The starting design is a minibinder of 64 residues that rests two helices against a TerB family tellurite resistance protein from Anatilimnocola. The target sequence may represent just one domain of that protein.

Target: MADENSVSLAALDEYFAQQDPQLQAHVRQTIGQQSPTSALSAVSGIQDEVLLQELIAAGIRPETFACLSLLPLVEIAWSDGDVSNKERDAVVAAATNHGIESGSASRALLEHWLTVRPEVRVVQAWKEYIAILCKKLPPERAKNLCDEILGRARSIAATSGGILGLGQKVSLMEQFALDELEHAFRG

Starting design: NNLSREETRRILRAMLEIVLAPMEFYEEELRKADKEGDEAEAMRVYLILKVLMEIRDEIKRLLQ

A model of the two together, with the target as the first chain:
């Protein structure tokens, strides 16, 4: 078995490609029509061009990043053990307000993961990917990446929580789920 | 008088296991308190979990 410390981004890219091959194909089709930074921005919501260029230089693939950018929101949604149809609809509606539009590959993946919880192995692979990626970035950029990915997830969750009657904030169980994921960026 | 590197790592792994078990317990307690709407209990358990999480992650960092 390969040493966990020697796992590469390429190996993890292949792992995530196997989780949803249709997402990979759709994002690849979209990339052919956009610049690399535009494609990455579209799947992640990141607008900081310096951060986008650093991510591309570090070897990130937009289709892998689409998965990485969505997983925190999905884990927040599943933090209390299940996701009802009402909760799923609220999260999807909030995600649309944050640029995850109907018909996009990111939207299809989000809806799938809100129906079938990602396995623990997927979450662990996410943490490994983030840790490796953050080691390839300057520390200031790793912090910016954390703020962008987790901030987007927190904003969507808070918006959906307001729809579900929790006001404009996440619950403490949801906050703990975010805290757990944040540690992957500290590296 | 100094511990060997391997002995130190064995001790750190044992300490990690000691932290992980209470974390699992308190994660379930937080889930229960949230579902019951017991905000005071949820906050109390959350703060305990934050301390445990920091200890766990420091141990993991030392094991790197």

Every structure and every effect on binding described here is a computed prediction, with no measurement behind it. Residues numbered up to 64 belong to the binder, and those numbered 79 or higher belong to the target.

The site is mainly a target helix running from L172 to R186, with S79, D80 and S171 close by. On the binder's first helix, L30 and D34 meet the L172/M173 end, R31 and K35 reach S79 and D80, and E27 lies against F176, near E180. On the second helix, M43 touches L172, while Y46, L49 and M53 gather around F176. K50, R56 and E54 form salt bridges with D179, E180 and R186 respectively, and D57 hydrogen-bonds to H183. Each mutant is built from the best design so far and compared with it.

Q: Would you expect L30F/D57S to loosen this binder's hold on the target?

A: Yes, the predicted hold is far looser. L30 nestles against the target's L172 and M173, and D57 hydrogen-bonds to H183, but the mutant cannot be placed with confidence. A rigid ring may crowd the leucine's space, or serine may fall short of H183. Both mutations are dropped.

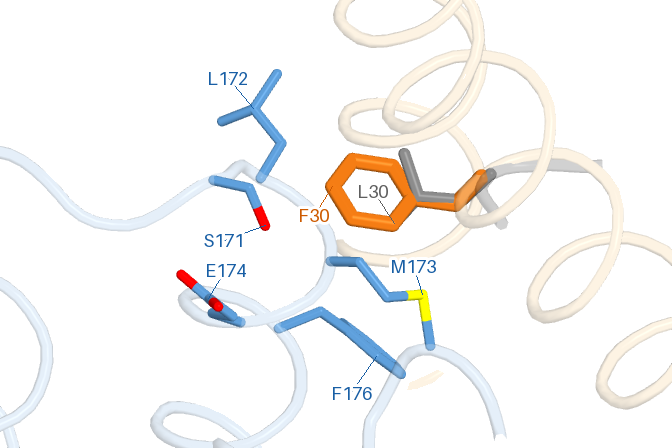
L30F laid onto the earlier design's pose near L172, M173 and F176, with the old side chain gray, the new one orange and target residues blue. Only one of the repeated predictions is pictured each time, with dashes for its possible hydrogen bonds; the text counts only contacts that most of the models share.

Q: After K35S/L49F, how well is this binder predicted to bind?

A: Probably far less well than before, and the model finds no reliable pose. Serine may be too short to replace the hydrogen bond from K35 to the backbone of D80. Phenylalanine keeps position 49 hydrophobic, but its shape may fit F176 less well than leucine's does. The starting design stays.

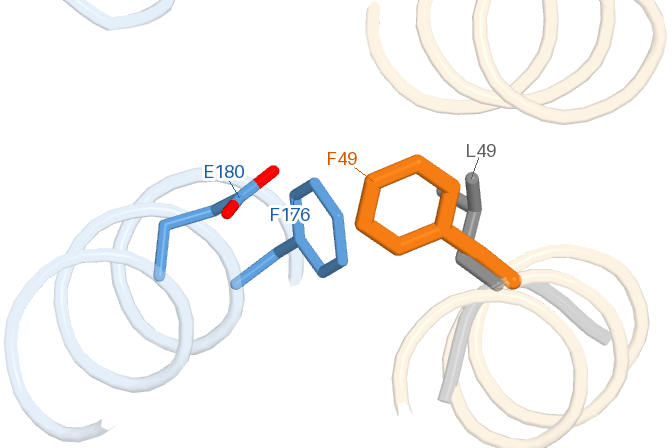
L49F overlaid on the earlier design's pose, with the target's F176 and E180.

Q: Is the L30F/R31V variant expected to gain or lose affinity for the target?

A: It is predicted to lose a great deal, and its placement is uncertain. R31 lies against D80 and hydrogen-bonds to the backbone of S79, a bond valine's side chain cannot make. L30F has now appeared in two poor mutants, which makes it suspect, though its partner could be responsible each time. Neither mutation is kept.

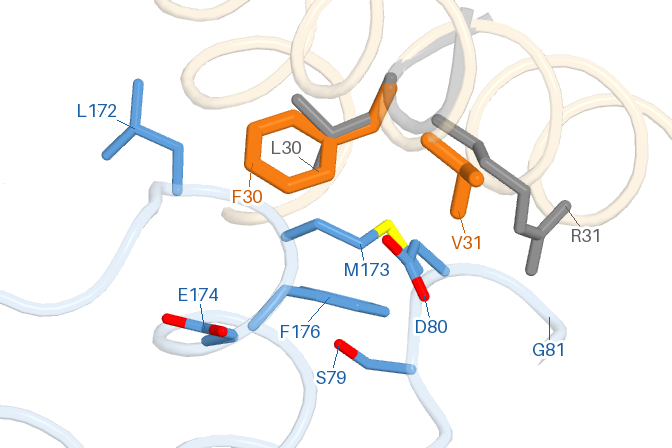
L30F/R31V on the earlier design's pose, near the target's S79, D80, L172 and M173.

Q: Would you expect M43R/D57E to weaken the binder's grip?

A: No, it is predicted to tighten it. M43 rests on L172, whereas R43 only grazes it. E57 still lies against H183 but lacks the hydrogen bond that D57 makes. These contacts do not explain the gain, and neither mutation can be credited alone. This mutant becomes the best design so far.

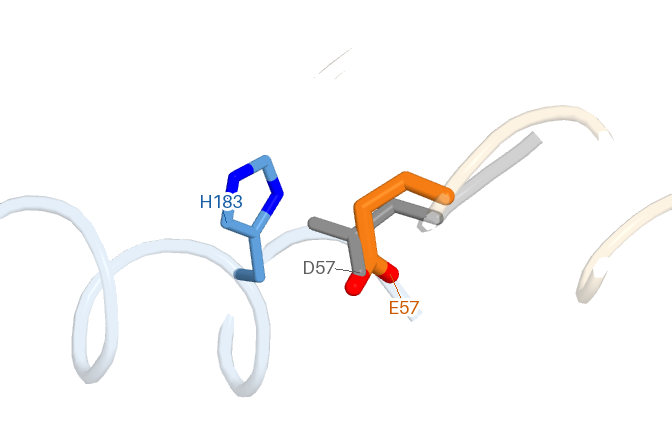
D57E beside the target's H183.

Q: With R31I/K35R, how well is the binder expected to bind?

A: Probably much less well, with no dependable pose. In the best design so far, R31 bonds to the S79 backbone and leans on D80 and M173, while K35 hardly reaches D80. Since K35R preserves the charge at a marginal contact, losing the long, polar R31 seems the likelier cause. Both mutations are set aside.

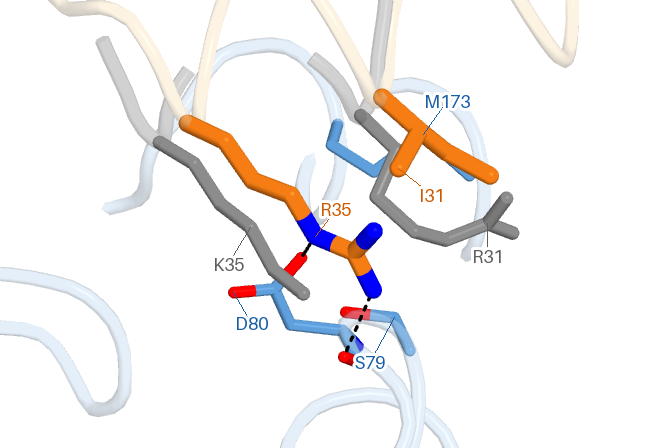
R31I/K35R with the target's S79, D80 and M173.

Q: Does the L30F/Y46K variant gain predicted affinity or lose it?

A: The prediction is a heavy loss, and no convincing complex emerges. Y46 spreads its ring across L172, Q175 and F176 and hydrogen-bonds to D179. Lysine might pair with D179, but it offers no comparable flat surface. With L30F present again, the cost of removing the tyrosine cannot be separated out. The pair is discarded.

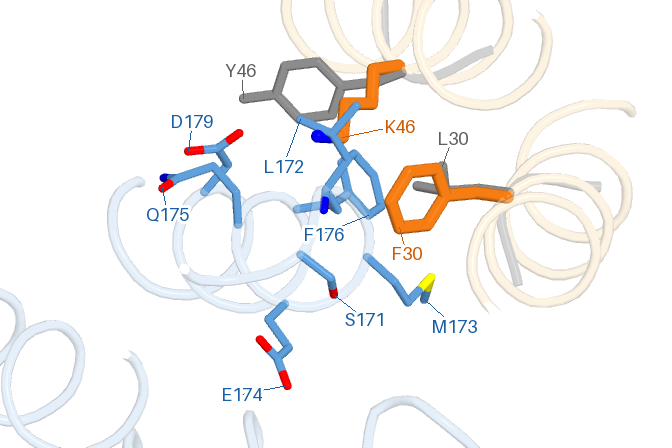
L30F/Y46K placed on the earlier design's pose, near the target's L172, M173, Q175, F176 and D179.

Q: Would you expect R31L/D34M to loosen the hold?

A: Yes, the computed hold is far weaker, and the binder's position becomes unclear. D34 hydrogen-bonds to S171 and the backbone of M173, and R31 to the backbone of S79. Hydrophobic replacements could leave these target groups covered but without good partners. Valine, isoleucine and leucine at 31 have now all accompanied large losses. R31 and D34 remain.

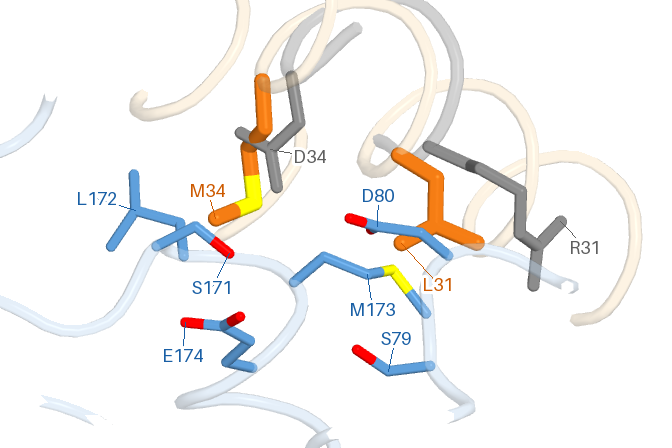
R31L/D34M superimposed on the earlier design's pose, with the target's S79, D80, S171 and M173.

Q: After R43W/L49K, how well is this binder predicted to bind?

A: Probably far worse, and the model cannot settle on a pose. R43 only brushes L172, though a bulky tryptophan could still be awkward there. L49K puts a charge where leucine covers F176, and burying a lysine beside that ring would plausibly be costly. Neither mutation carries forward.

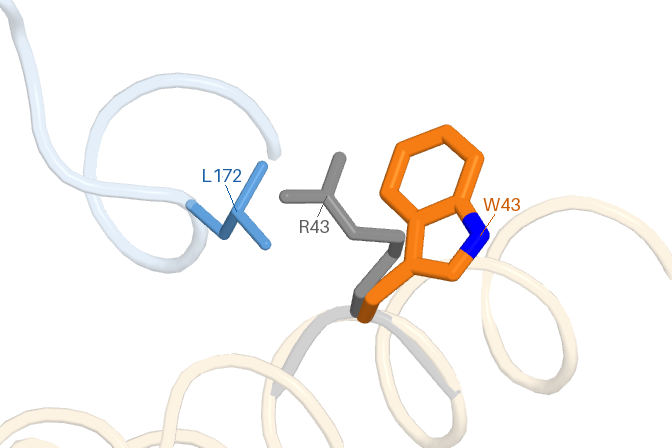
R43W on the earlier design's pose, beside the target's L172.

Q: Is E57K/Q64E predicted to raise or lower affinity?

A: The predicted affinity falls sharply, and no trustworthy pose remains. E57 rests on H183, while Q64, at the binder's tip, scarcely meets G187. A positive charge may be unwelcome near H183 and the neighbouring R186, although the acid added at the tip could also matter. The best design so far is unchanged.

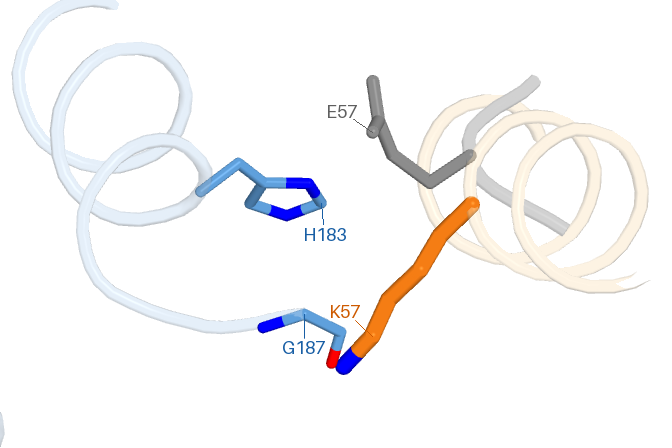
E57K with the target's H183 and G187.

Q: Would you expect A14E/D34E to loosen the binder's hold?

A: No, the modelled hold tightens. D34 bonds to S171 and the M173 backbone. The longer E34 gives up the S171 bond, but lies against S171, L172 and M173 and bonds to the backbones of both L172 and M173. An acid suits the start of a helix, where backbone NH groups lack partners. Position 14 has no lasting target contact before or after, so D34E is the more plausible source of the gain, though it is not tested alone. Both mutations join the best design so far.

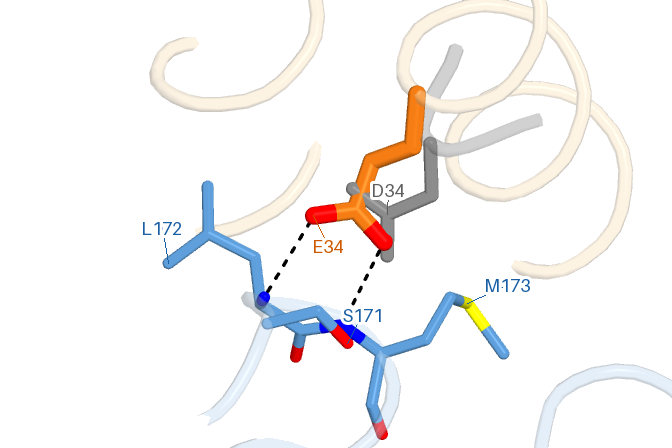
D34E with the target's S171, L172 and M173.

Q: Once E57D/E58M is made, how well is the binder expected to bind?

A: Probably far less well, and its pose is in doubt. E57D shortens the acid lying on H183, restoring the starting residue. E58 has no steady contact with the target, so the contacts offer little explanation for a drop this large. Both glutamates stay.

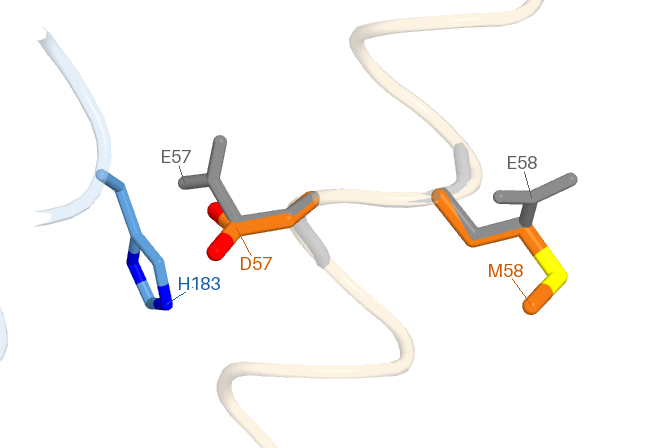
E57D/E58M laid over the earlier design's pose, near the target's H183.

Q: Is the R13N/R56N variant predicted to gain or lose affinity?

A: It is expected to lose much of it, with no credible pose. R56 forms a salt bridge with E180 that a short, neutral asparagine cannot reproduce. R13 has no regular target contact, but asparagine is a poor helix former, so either mutation might also unsettle the binder's fold. Both arginines are retained.

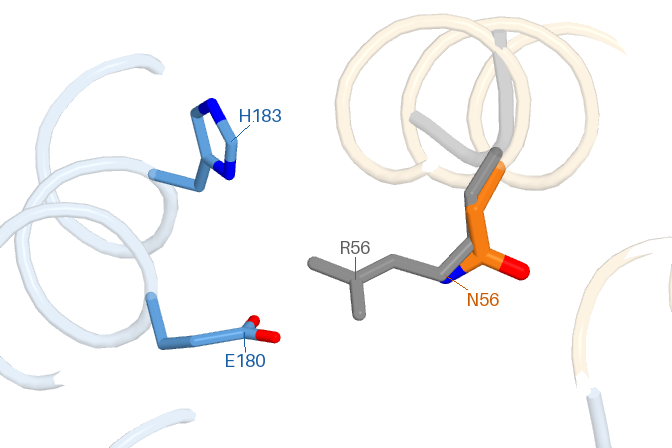
R56N on the earlier design's pose, with the target's E180 and H183.

Q: Would you expect R43K/M53Q to slacken the grip?

A: Yes, greatly, according to the prediction, which gives no firm placement. R43K is a conservative swap at a faint contact with L172. M53, however, stretches across F176, D179, E180 and H183. Glutamine is about as long but much more polar, and may be a poor filler for this central space. The mutant is not kept.

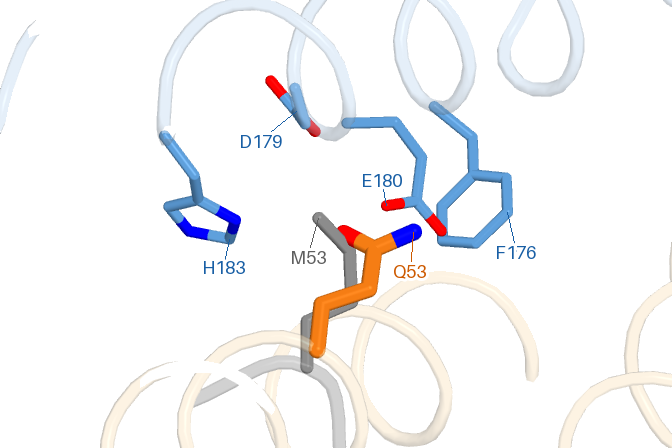
M53Q overlaid on the earlier design's pose, among the target's F176, D179, E180 and H183.

Q: After L49W/R56Y, how well is this binder predicted to bind?

A: Probably much more weakly, and no reliable complex is found. Tryptophan may overfill the space where L49 meets F176, while tyrosine removes the charge that R56 offers E180. Either fits the earlier losses involving these positions, and both residues stay as they are.

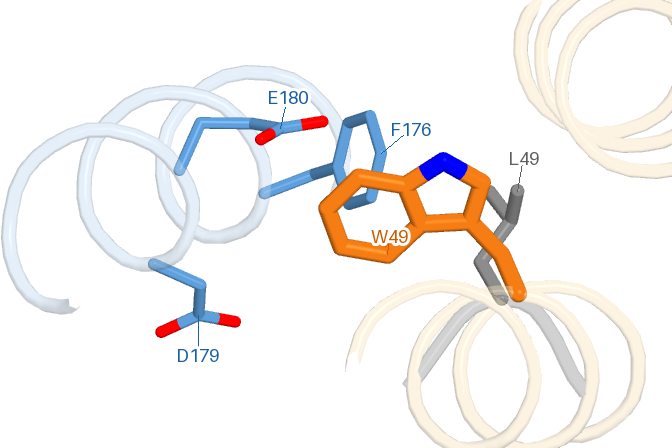
L49W on the earlier design's pose, near the target's F176, D179 and E180.

Q: Is E57D/L63A expected to gain or lose affinity for the target?

A: Likely neither; predicted affinity holds about level. D57 lies against H183, as E57 does, and adds a hydrogen bond to it. Position 63 has no persistent target contact in either form. Both acids therefore seem acceptable at 57, which points to E58M, alone or in combination, as the trouble in E57D/E58M. With no clear gain, the best design so far stands.

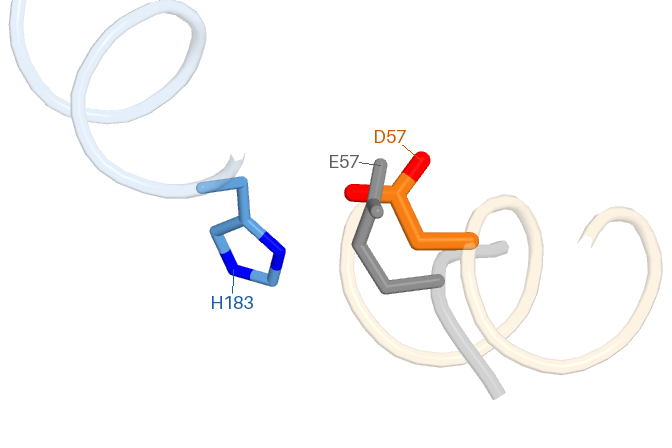
E57D beside the target's H183.

Q: Would you expect M53H/E57L to loosen the hold on the target?

A: Yes, the expected hold is far looser, and the pose is unresolved. Both original residues touch H183, and M53 also covers F176, D179 and E180. Histidine is stiffer and more polar than methionine and may not follow that surface, while leucine removes the acid beside H183. Both mutations are dropped.

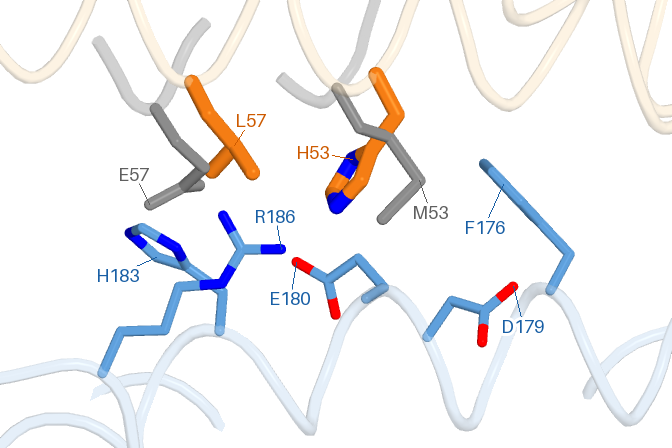
M53H/E57L with the target's F176, D179, E180, H183 and R186.

Q: With E27K/K50I, how well is the binder expected to bind?

A: Probably better than before. E27 lies on F176 but brings its negative charge close to E180. K27 keeps the F176 contact and turns that likely repulsion into a salt bridge. I50 surrenders the salt bridge from K50 to D179 and instead presses against both D179 and F176. The binder's M23 now reaches F176 too. Better charge matching and fuller cover of the ring could each contribute. This mutant becomes the best design so far.

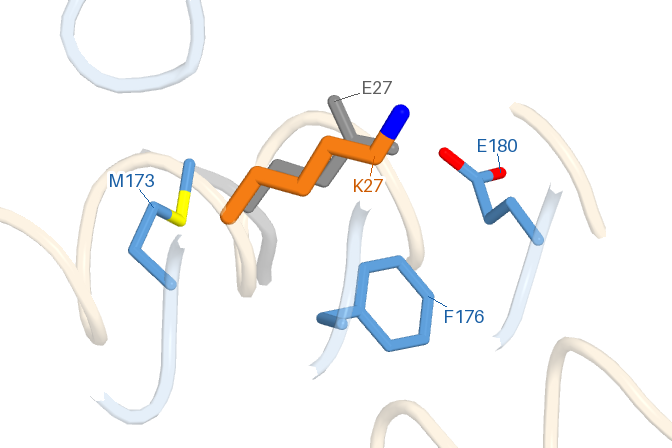
E27K with the target's M173, F176 and E180.

Q: Is the K27N/L49E variant expected to gain or lose affinity?

A: It is predicted to lose heavily, and the model cannot place it securely. N27 cannot keep the salt bridge that K27 makes with E180. L49E replaces a hydrophobic partner of F176 with an acid near an already acidic surface. Either could account for the loss, and neither is kept.

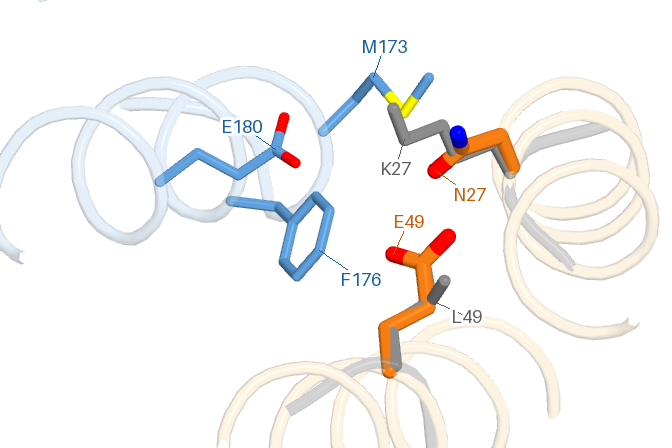
K27N/L49E on the earlier design's pose, near the target's M173, F176 and E180.

The best design overall carries A14E/E27K/D34E/M43R/K50I/D57E. It is predicted to bind far better than the starting design, and its interface is modelled with confidence.

Final design: NNLSREETRRILREMLEIVLAPMEFYKEELRKAEKEGDEAEARRVYLILIVLMEIREEIKRLLQ

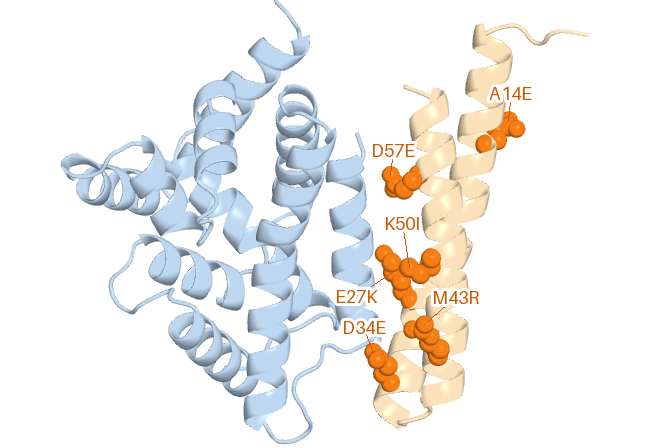
The whole final complex, with the target pale blue, the binder pale orange and the side chains that differ from the start as orange spheres.

Because the mutations come in pairs, the lessons about single positions are inferences. The predictions favor a binder that surrounds the target's F176 with nonpolar surface, supplied by M23, Y46, L49, I50, M53 and the stem of K27. They favor leucine at 30 against L172 and M173, and tyrosine at 46, whose ring covers the target while its hydroxyl reaches D179.

Around that core, they favor matched polar groups. Positive side chains at 27 and 56 pair with E180, glutamate at 34 meets the L172 and M173 backbone, and arginine at 31 bonds to the backbone of the target's S79/D80 segment. At the far end, E54 engages H183 and R186, and either acid at 57 suits H183.

The changes to avoid are those that accompany large predicted losses: aromatic rings at 30 or 49, a charge at 49, lysine at 46, polar replacements for M53, hydrophobic residues at 31 or 34, and removal of the positive charges facing E180 or the acid at 57.